# Designing a nanobody against a DUF1062 domain-containing protein

Target, a DUF1062 domain-containing protein from the Terrabacteria group: MAFANPKNSIRRCKLSYTNRDENSNTPNESFKVIRKCSVCGKKSIFVNSNKFRVNANGNRIDIWLIYQCRKCKHTYNLTIYERLKKDTLSLELYTSFMENDETLAREYGTDKSIFVKNKAVIDMSSKGGR

Starting nanobody, numbered sequentially along the chain: QVQLVESGGGLVQPGGSLRLSCAASGFTLMYRHNYWVRQAPGKGPEWLSHMGLNPSDIKYTDSVKGRFTISRDNAKNTLYLQMNSLKPDDTAVYYCVARRVLRPGLEYWGQGTQVTVSS

Computed backbone of the complex, before any changes:
Amino acid sequence: MAFANPKNSIRRCKLSYTNRDENSNTPNESFKVIRKCSVCGKKSIFVNSNKFRVNANGNRIDIWLIYQCRKCKHTYNLTIYERLKKDTLSLELYTSFMENDETLAREYGTDKSIFVKNKAVIDMSSKGGR
Amino acid sequence: QVQLVESGGGLVQPGGSLRLSCAASGFTLMYRHNYWVRQAPGKGPEWLSHMGLNPSDIKYTDSVKGRFTISRDNAKNTLYLQMNSLKPDDTAVYYCVARRVLRPGLEYWGQGTQVTVSS
């Protein structure tokens, strides 16, 4: 039997599997960001526009997900990729960014890691927000 | 809801072959890094294969290189592992894993499928 003594075997099995994030729930709606809007002059809520900005210079690509102030539409761009080698992306995925694929934009808008990367403050008061 | 479901495991003799499938729902595999991971009894997880955001960006650990092949069917949103020349040491529970881009410490895992290689 691969199991050690019963007491240690039980703890080892739990520790081996308890740190995995299996089938975690993903929000249906994109996170909202709380941020001072330079146009409105105060803290405002920015929402996912479902649009990307893509700049290509030679063989390097920059990609942002565009967030917009709910009130005045002033933009706040979240970095997805910075100076990515062009061949890192398949043509299909690159085209999805260029065409503002809504599924792709929503999947990024529900990924907490891009907000951490951008030091963005997620609006925790409601996922659907005001 | 997000789900990864592995299938295709079973009992096979040394030298045999199996093809594992991992069907994803609730998210798109090609937007994420995809992996196969196995865990043998009493051992920690071993990361076997990685398909990057470009499907031609494929890596294998040395223990399976040349014997295992990762692939993906984007239309079916399904990841595969073709396992050839199986050895008793390949006996393990096999998991597919999809990592959210830039989300440290959070990956989607399937429930696993048992592969047993014995004579």
């Amino acid at each position: 039997m691969a199991f050690a003594n019963p007491k240690n075997s039980i703890r080892r099995c739990k520790l081996s599997y308890t740190n995995r994030d299996e089938n975690s729930n993903t929000p249906n709606e994109s996170f909202k960001v709380i941020r001072k809007c330079s146009v409105c002059g105060k803290k405002s809520i920015f929402v996912n526009s479902n649009k990307f900005r893509v700049n290509a210079n030679g063989n390097r690509i920059d990609i942002w997900l565009i967030y917009q102030c709910r009130k005045c539409k002033h933009t706040y761009n979240l970095t997805i990729y910075e100076r990515l080698k062009k061949d890192t992306l398949s043509l299909e995925l690159y085209t999805s960014f260029m065409e503002n694929d809504e599924t792709l934009a929503r999947e990024y808008g529900t990924d907490k890691s891009i907000f951490v990367k951008n030091k963005a403050v997620i609006d925790m008061s409601s996922k659907g927000g005001r | 809801q997000v789900q990864l479901v592995e299938s295709g495991g079973g009992l096979v003799q040394p030298g045999g072959s199996l093809r594992l499938s991992c069907a994803a729902s609730g998210f798109t595999l090609m937007y994420r890094h995809n992996y196969w991971v196995r865990q043998a009894p009493g051992k920690g997880p071993e990361w076997l294969s990685h398909m990057g955001l470009n499907p031609s960006d494929i890596k294998y650990t040395d223990s399976v290189k040349g014997r295992f092949t990762i692939s993906r069917d984007n239309a079916k949103n399904t990841l595969y592992l073709q396992m050839n020349s199986l050895k008793p040491d390949d006996t393990a529970v096999y998991y597919c894993v999809a990592r959210r881009v830039l989300r440290p410490g959070l990956e989607y895992w399937g429930q696993g499928t048992q592969v047993t290689v014995s004579s």

All structures and outcomes here come from computational prediction rather than measurement, and real binding may differ.

## Trial 1: Y31N

In which direction, if any, does Y31N move binding?

Prediction: Downward. In CDR1, the binder's Tyr31 rests against the target's helical Leu93, Thr103, Leu104 and Glu107, and hydrogen-bonds to its Asp101. With asparagine, the complex cannot be modelled reliably. A small, polar side chain probably covers this partly hydrophobic patch poorly.

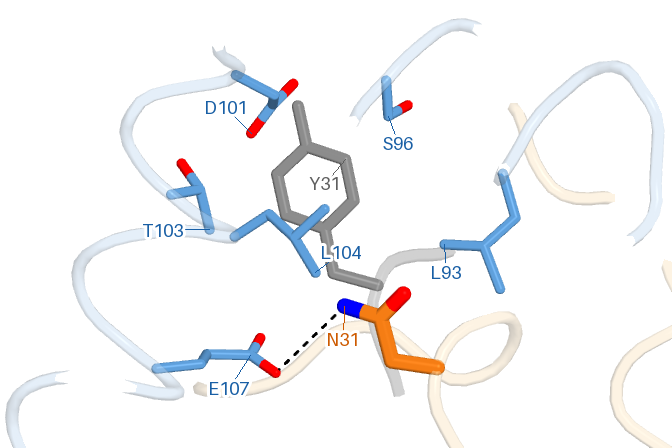
Y31N, with the old side chain gray, the new one orange, and target residues including Leu93, Asp101 and Leu104 blue. In every panel, a dashed line is a polar contact in that particular model; only those that persist from model to model count as bonds in the text.

## Trial 2: L53Y

Is L53Y a help, a hindrance, or neither?

Prediction: A hindrance. Leu53, in the binder's CDR2, lies against the target's Tyr81 and Leu89. The tyrosine variant has no dependable placement, perhaps because a rigid ring fits this spot less well than branched leucine.

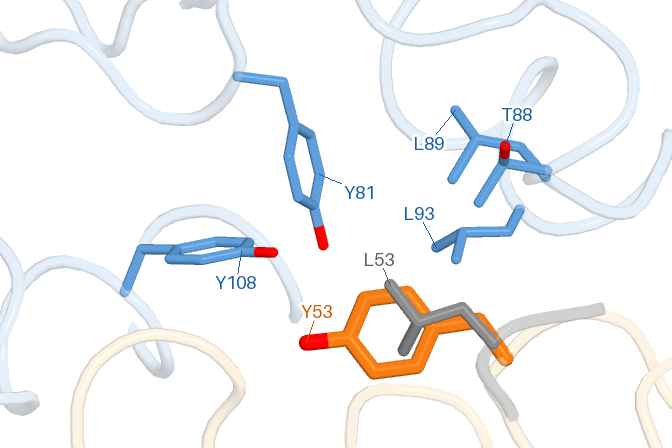
L53Y laid onto the earlier design's pose, near target Tyr81, Leu89 and Leu93.

## Trial 3: Y31Q and P55N

If only variants that improve binding are kept, does Y31Q with P55N qualify?

Prediction: It doesn't; binding goes down. The binder gives up both the Tyr31 ring and CDR2's Pro55, which touches target Ser90, and its position becomes uncertain. Losing the ring may matter again, but either mutation could be responsible.

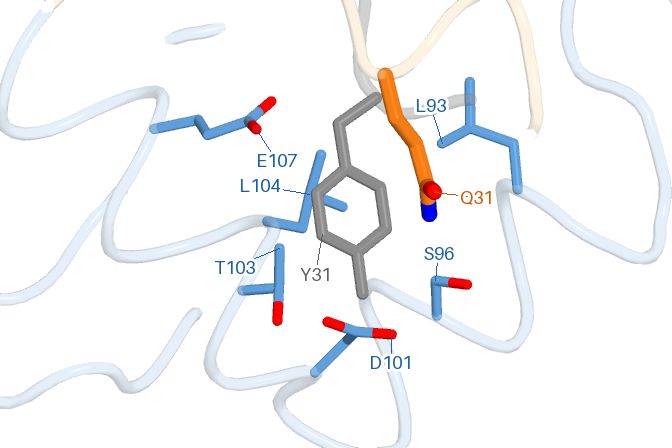
Y31Q beside target Leu93, Asp101, Thr103, Leu104 and Glu107.

## Trial 4: Y108T

Does Y108T weaken or strengthen binding?

Prediction: It strengthens it greatly. The binder's Tyr108, in CDR3, has no consistent target contact, and threonine only grazes target Asp21 and Asn23. However, the nanobody shifts. Target Glu107 loses its hydrogen bonds to binder Thr28 but gains a salt bridge and a backbone hydrogen bond from Arg100, plus packing from Arg32. Binder Leu53 leaves target Tyr81.

The benefit seems indirect: removing the ring may let CDR3 settle better. Y108T is carried forward.

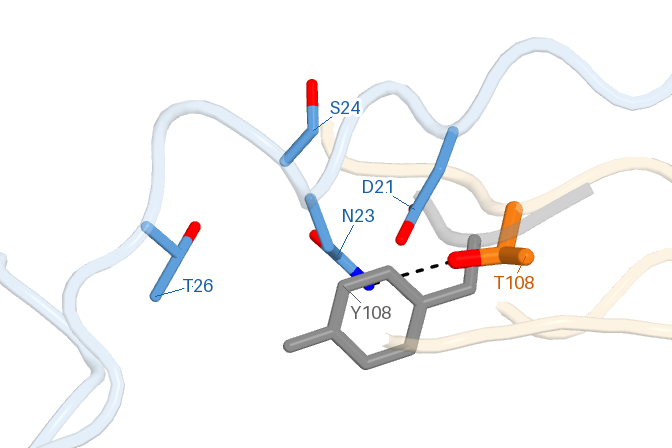
Y108T near target Asp21, Asn23, Ser24 and Thr26.

## Trial 5: R99M and E107R

Which way does binding go with R99M and E107R together?

Prediction: Upward. Both lie in CDR3, where position 99 has no lasting target contact before or after. The binder's own Glu107 only brushes target Ile10, whereas Arg107 forms backbone-to-backbone hydrogen bonds with target Arg20 and Glu22. In the adjusted pose, Glu22 also meets binder Val2 and forms salt bridges with Arg32 and Arg100, while binder Trp47 leaves target Phe3.

Removing a negative charge near this acidic stretch may help, though neither mutation is tested alone. Both join the best design so far.

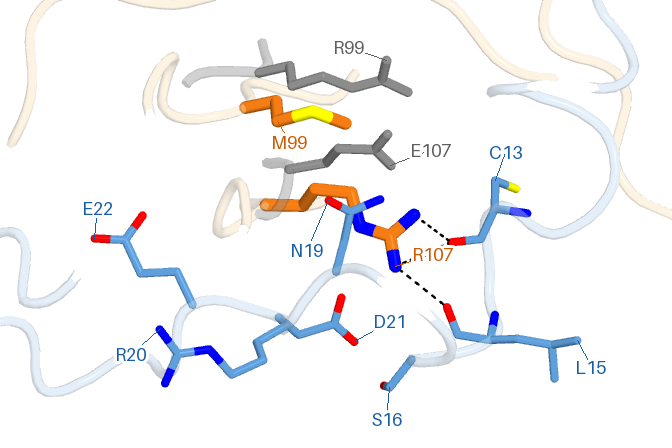
E107R and R99M, shown with target residues including Arg20, Asp21 and Glu22.

## Trial 6: Y31V

What is the verdict on Y31V?

Prediction: A major hindrance. With valine replacing the binder's CDR1 tyrosine, no reliable arrangement emerges. Valine is hydrophobic but probably too short to span target Leu93, Thr103, Leu104 and Glu107, suggesting that size matters here.

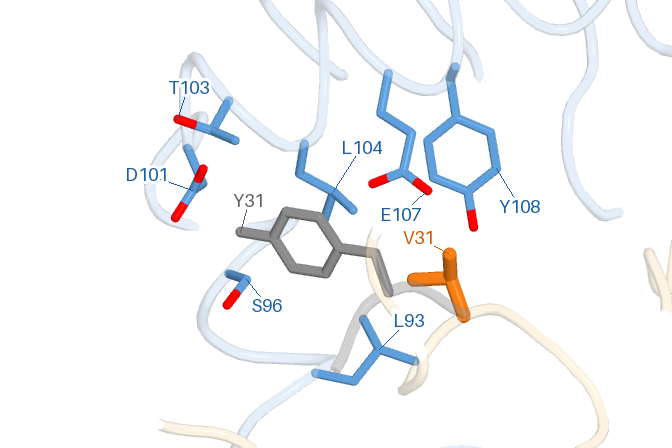
Y31V amid target Leu93, Thr103, Leu104 and Glu107.

## Trial 7: R32K

Does R32K qualify as an improvement?

Prediction: It doesn't; binding falls sharply. Arg32, in the binder's CDR1, forms salt bridges with target Glu22 and Glu107 and packs against the latter. Lysine keeps only Glu22. As the nanobody moves, its Thr28 and Trp47 regain earlier contacts, but its Arg100 loses target Glu22 and Thr110. Charge alone appears insufficient without arginine's reach and broad guanidinium group.

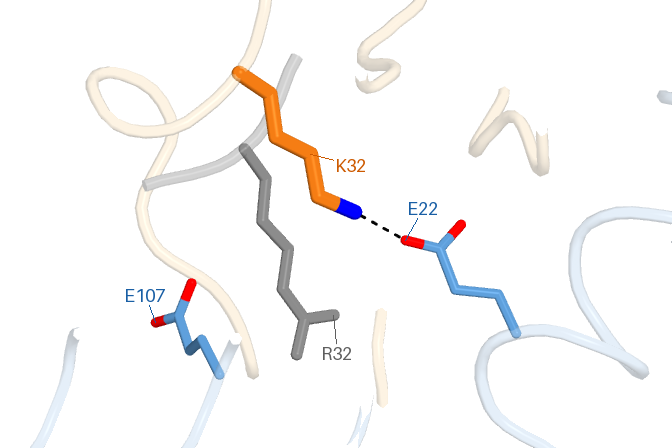
R32K with target Glu22 and Glu107.

## Trial 8: N54Y

Is binding stronger or weaker with N54Y?

Prediction: Much weaker. The binder's Asn54 holds CDR2 to a target loop, hydrogen-bonding to the Asp87 backbone, pairing backbones with Thr88 and touching Leu89. Tyrosine packs against Thr88 and Leu89 and hydrogen-bonds to target Tyr81, but the original hydrogen bonds vanish. Binder Leu53 also slips off Leu89. The new contacts apparently cannot replace asparagine's close fit to the backbone.

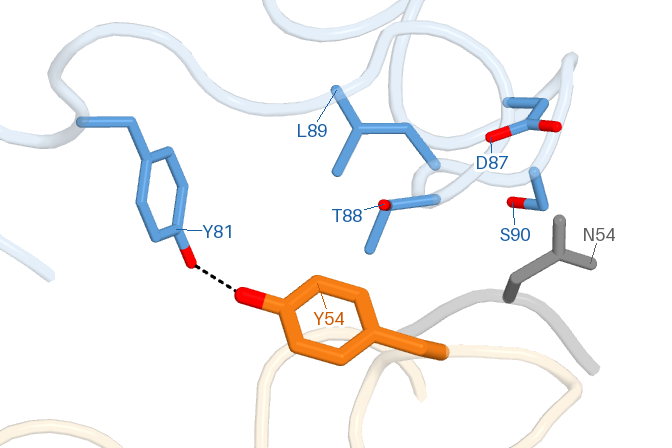
N54Y beside target Tyr81, Asp87, Thr88 and Leu89.

## Trial 9: L53N and N54T

How does binding respond to L53N with N54T?

Prediction: It deteriorates badly, and the complex has no trustworthy model. Binder Leu53, now nestled against target Leu89 and Leu93, turns polar, while position 54 loses the amide that bonds to target Asp87. Either CDR2 change could explain the decline.

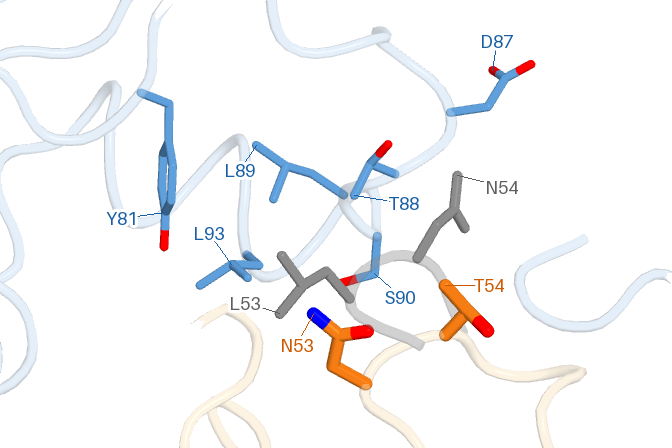
L53N and N54T near target Asp87, Thr88, Leu89 and Leu93.

## Trial 10: Y31F

Does Y31F help, hinder, or do neither?

Prediction: It helps. Phenylalanine keeps the binder's packing against target Leu93, Thr103, Leu104 and Glu107 while dropping the hydrogen bond to Asp101. The pose shifts, and binder Lys59 leaves target Phe3.

Given the asparagine and valine results, the ring seems to be what counts. The contacts do not explain why losing the hydroxyl is a gain, though burying a polar group can carry a cost. Y31F is retained.

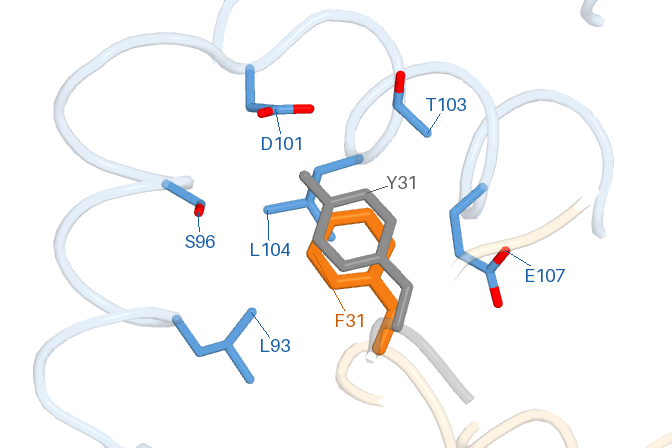
Y31F against target Leu93, Thr103, Leu104 and Glu107, with Asp101 nearby.

## Trial 11: R32F

On a budget that covers only improvements, does R32F make the cut?

Prediction: It doesn't; binding drops steeply. Phenylalanine cannot form the salt bridges that binder Arg32 makes with target Glu22 and Glu107, and the variant finds no convincing pose. A nonpolar ring is probably a poor neighbor for these carboxylates.

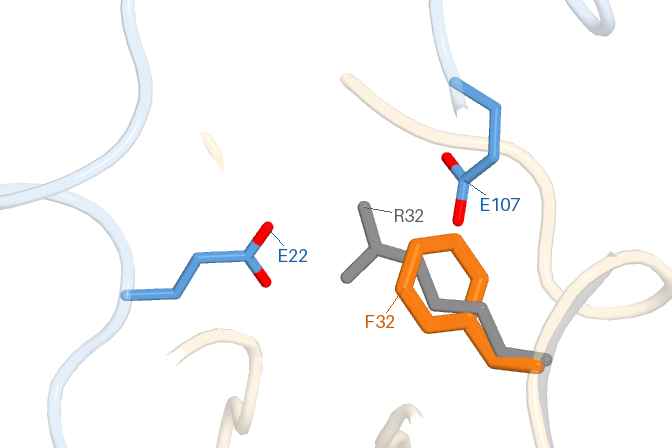
R32F laid onto the earlier design's pose, beside target Glu22 and Glu107.

## Trial 12: R100K

Does R100K strengthen or weaken binding?

Prediction: It weakens it greatly. In the binder's CDR3, Arg100 forms salt bridges with target Glu22 and Glu107, hydrogen-bonds to Thr110 and the Glu107 backbone, and packs against Asp111. Lysine preserves the hydrogen bonds and packing but loses the salt bridges. Binder Val101 also slides off target Tyr108. A single amino group probably cannot serve as many partners as guanidinium.

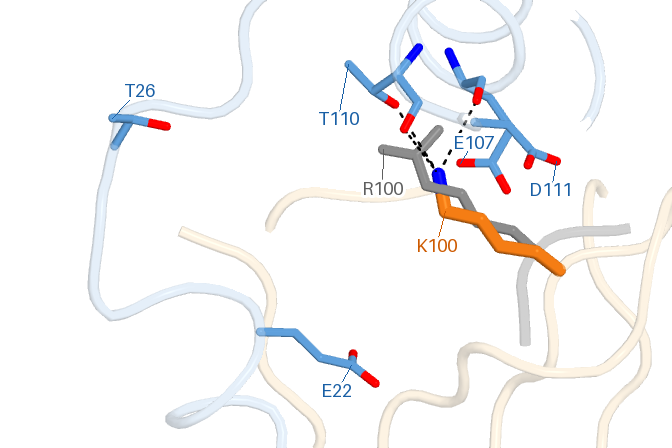
R100K among target Glu22, Glu107, Thr110 and Asp111.

## Trial 13: N54D

Does N54D move binding up, down, or not at all?

Prediction: Far downward. Aspartate only skims target Asp87, Thr88 and Ser90, losing binder Asn54's hydrogen bonds, and the nanobody shifts. Although similar in shape, aspartate lacks a side-chain hydrogen bond donor and may be repelled by Asp87. As with tyrosine, the missing amide is a likely cause.

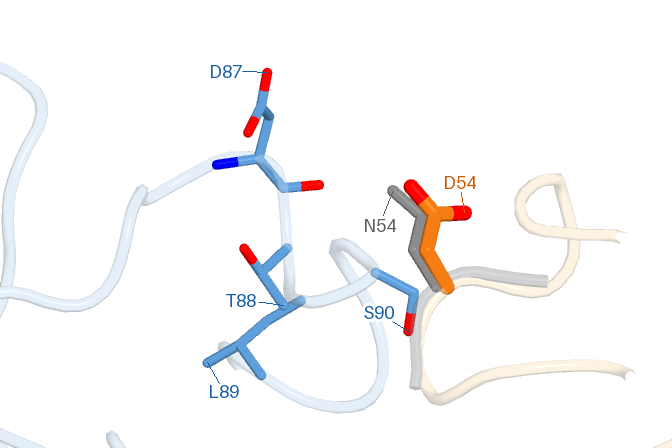
N54D alongside target Asp87, Thr88, Leu89 and Ser90.

## Trial 14: L53F

Would L53F be a help or a hindrance?

Prediction: A serious hindrance. Binder Leu53 fits against target Leu89 and Leu93, but phenylalanine leaves the binding arrangement unresolved. Since tyrosine also fares worse, the trouble is probably the ring's bulk and shape rather than a hydroxyl.

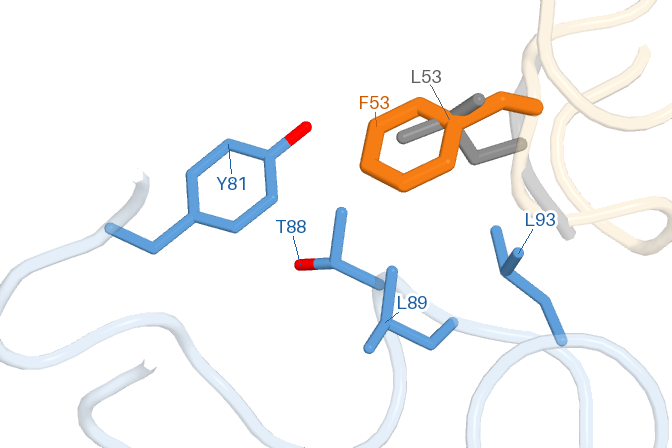
L53F laid onto the earlier design's pose, near target Tyr81, Leu89 and Leu93.

## Trial 15: R32Y and R107G

Does R32Y with R107G earn a place as an improvement?

Prediction: It doesn't; binding goes far down. Binder Tyr32 hydrogen-bonds to target Glu107 but makes no salt bridges. Gly107 removes a positive charge near target Arg20, yet loses the backbone bond to Glu22, and the nanobody sits in a different pose. The result fits the other Arg32 replacements, but glycine's flexibility could also contribute.

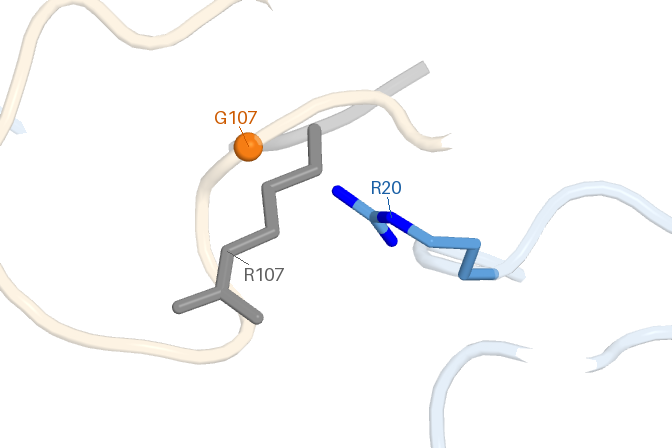
R107G near target Arg20.

## Trial 16: T28K

Does T28K leave binding weaker or stronger?

Prediction: Stronger. By now, Thr28 in the binder's CDR1 makes only glancing contact with target Thr103. Lysine forms a salt bridge with target Asp101, and the accompanying shift brings binder Met30 against target Leu93. The longer, positive side chain likely benefits from reaching a carboxylate that Phe31 does not bond to. T28K is kept.

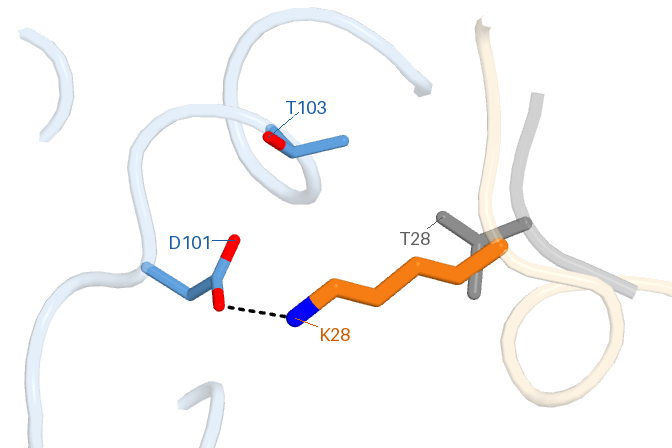
T28K with target Asp101 and Thr103.

## Trial 17: R100T and V101W

What direction does binding take with R100T and V101W?

Prediction: Steeply downward. In the binder's CDR3, Thr100 touches target Glu107 and hydrogen-bonds to Asp111, but lacks arginine's salt bridge and hydrogen bonds to Glu107 and Thr110. Trp101 lies against target Tyr81 instead of valine's partner, Tyr108. Binder Leu102 and Arg103 lose their contacts with target Tyr108 and Ser113, respectively. Losing Arg100 is a plausible cause, as with R100K, but the bulky tryptophan may share the blame.

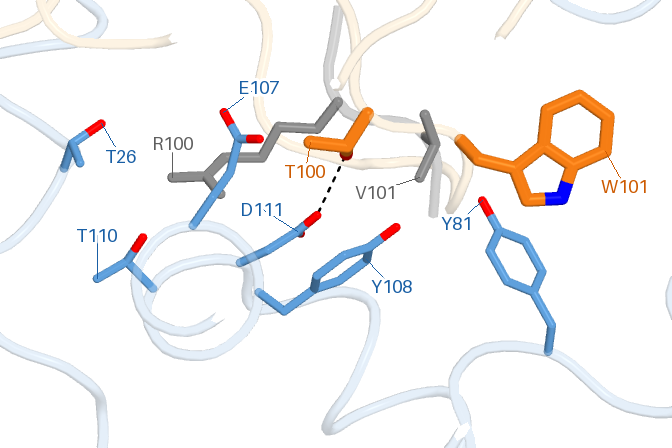
R100T and V101W near target Tyr81, Glu107, Tyr108, Thr110 and Asp111.

## The overall best design

The best design combines T28K, Y31F, R99M, E107R and Y108T. It is predicted to bind far better than the starting nanobody, with a confidently modelled interface.

Final sequence: QVQLVESGGGLVQPGGSLRLSCAASGFKLMFRHNYWVRQAPGKGPEWLSHMGLNPSDIKYTDSVKGRFTISRDNAKNTLYLQMNSLKPDDTAVYYCVAMRVLRPGLRTWGQGTQVTVSS

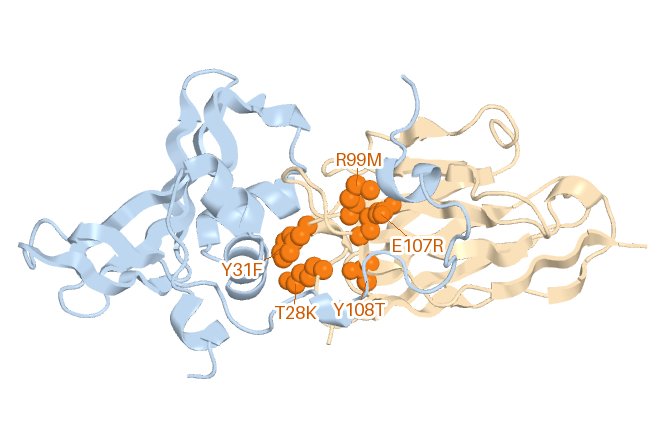
The final complex, with the target pale blue, the binder pale orange, and side chains that differ from the start as orange spheres.

## What this target wants from a binder

The predictions favor positive side chains facing the target's acidic residues: arginine at binder positions 32 and 100 for target Glu107, and lysine at 28 for Asp101. They favor phenylalanine at 31 against the target's helices, leucine at 53 against its Leu89 and Leu93, and asparagine at 54 for its Asp87–Thr88 backbone.

In CDR3, binder Val101 and Leu102 cover target Tyr108. Threonine is preferred to tyrosine at binder position 108, and Met99 with Arg107 is favored as a pair, with Arg107 ending up in a salt bridge to target Asp21.

The predictions argue against small or polar nonaromatic side chains at 31, aromatic rings at 32 or 53, and replacing Asn54. Even conservative swaps, such as lysine for Arg32 or Arg100 and aspartate for Asn54, are expected to cost much binding.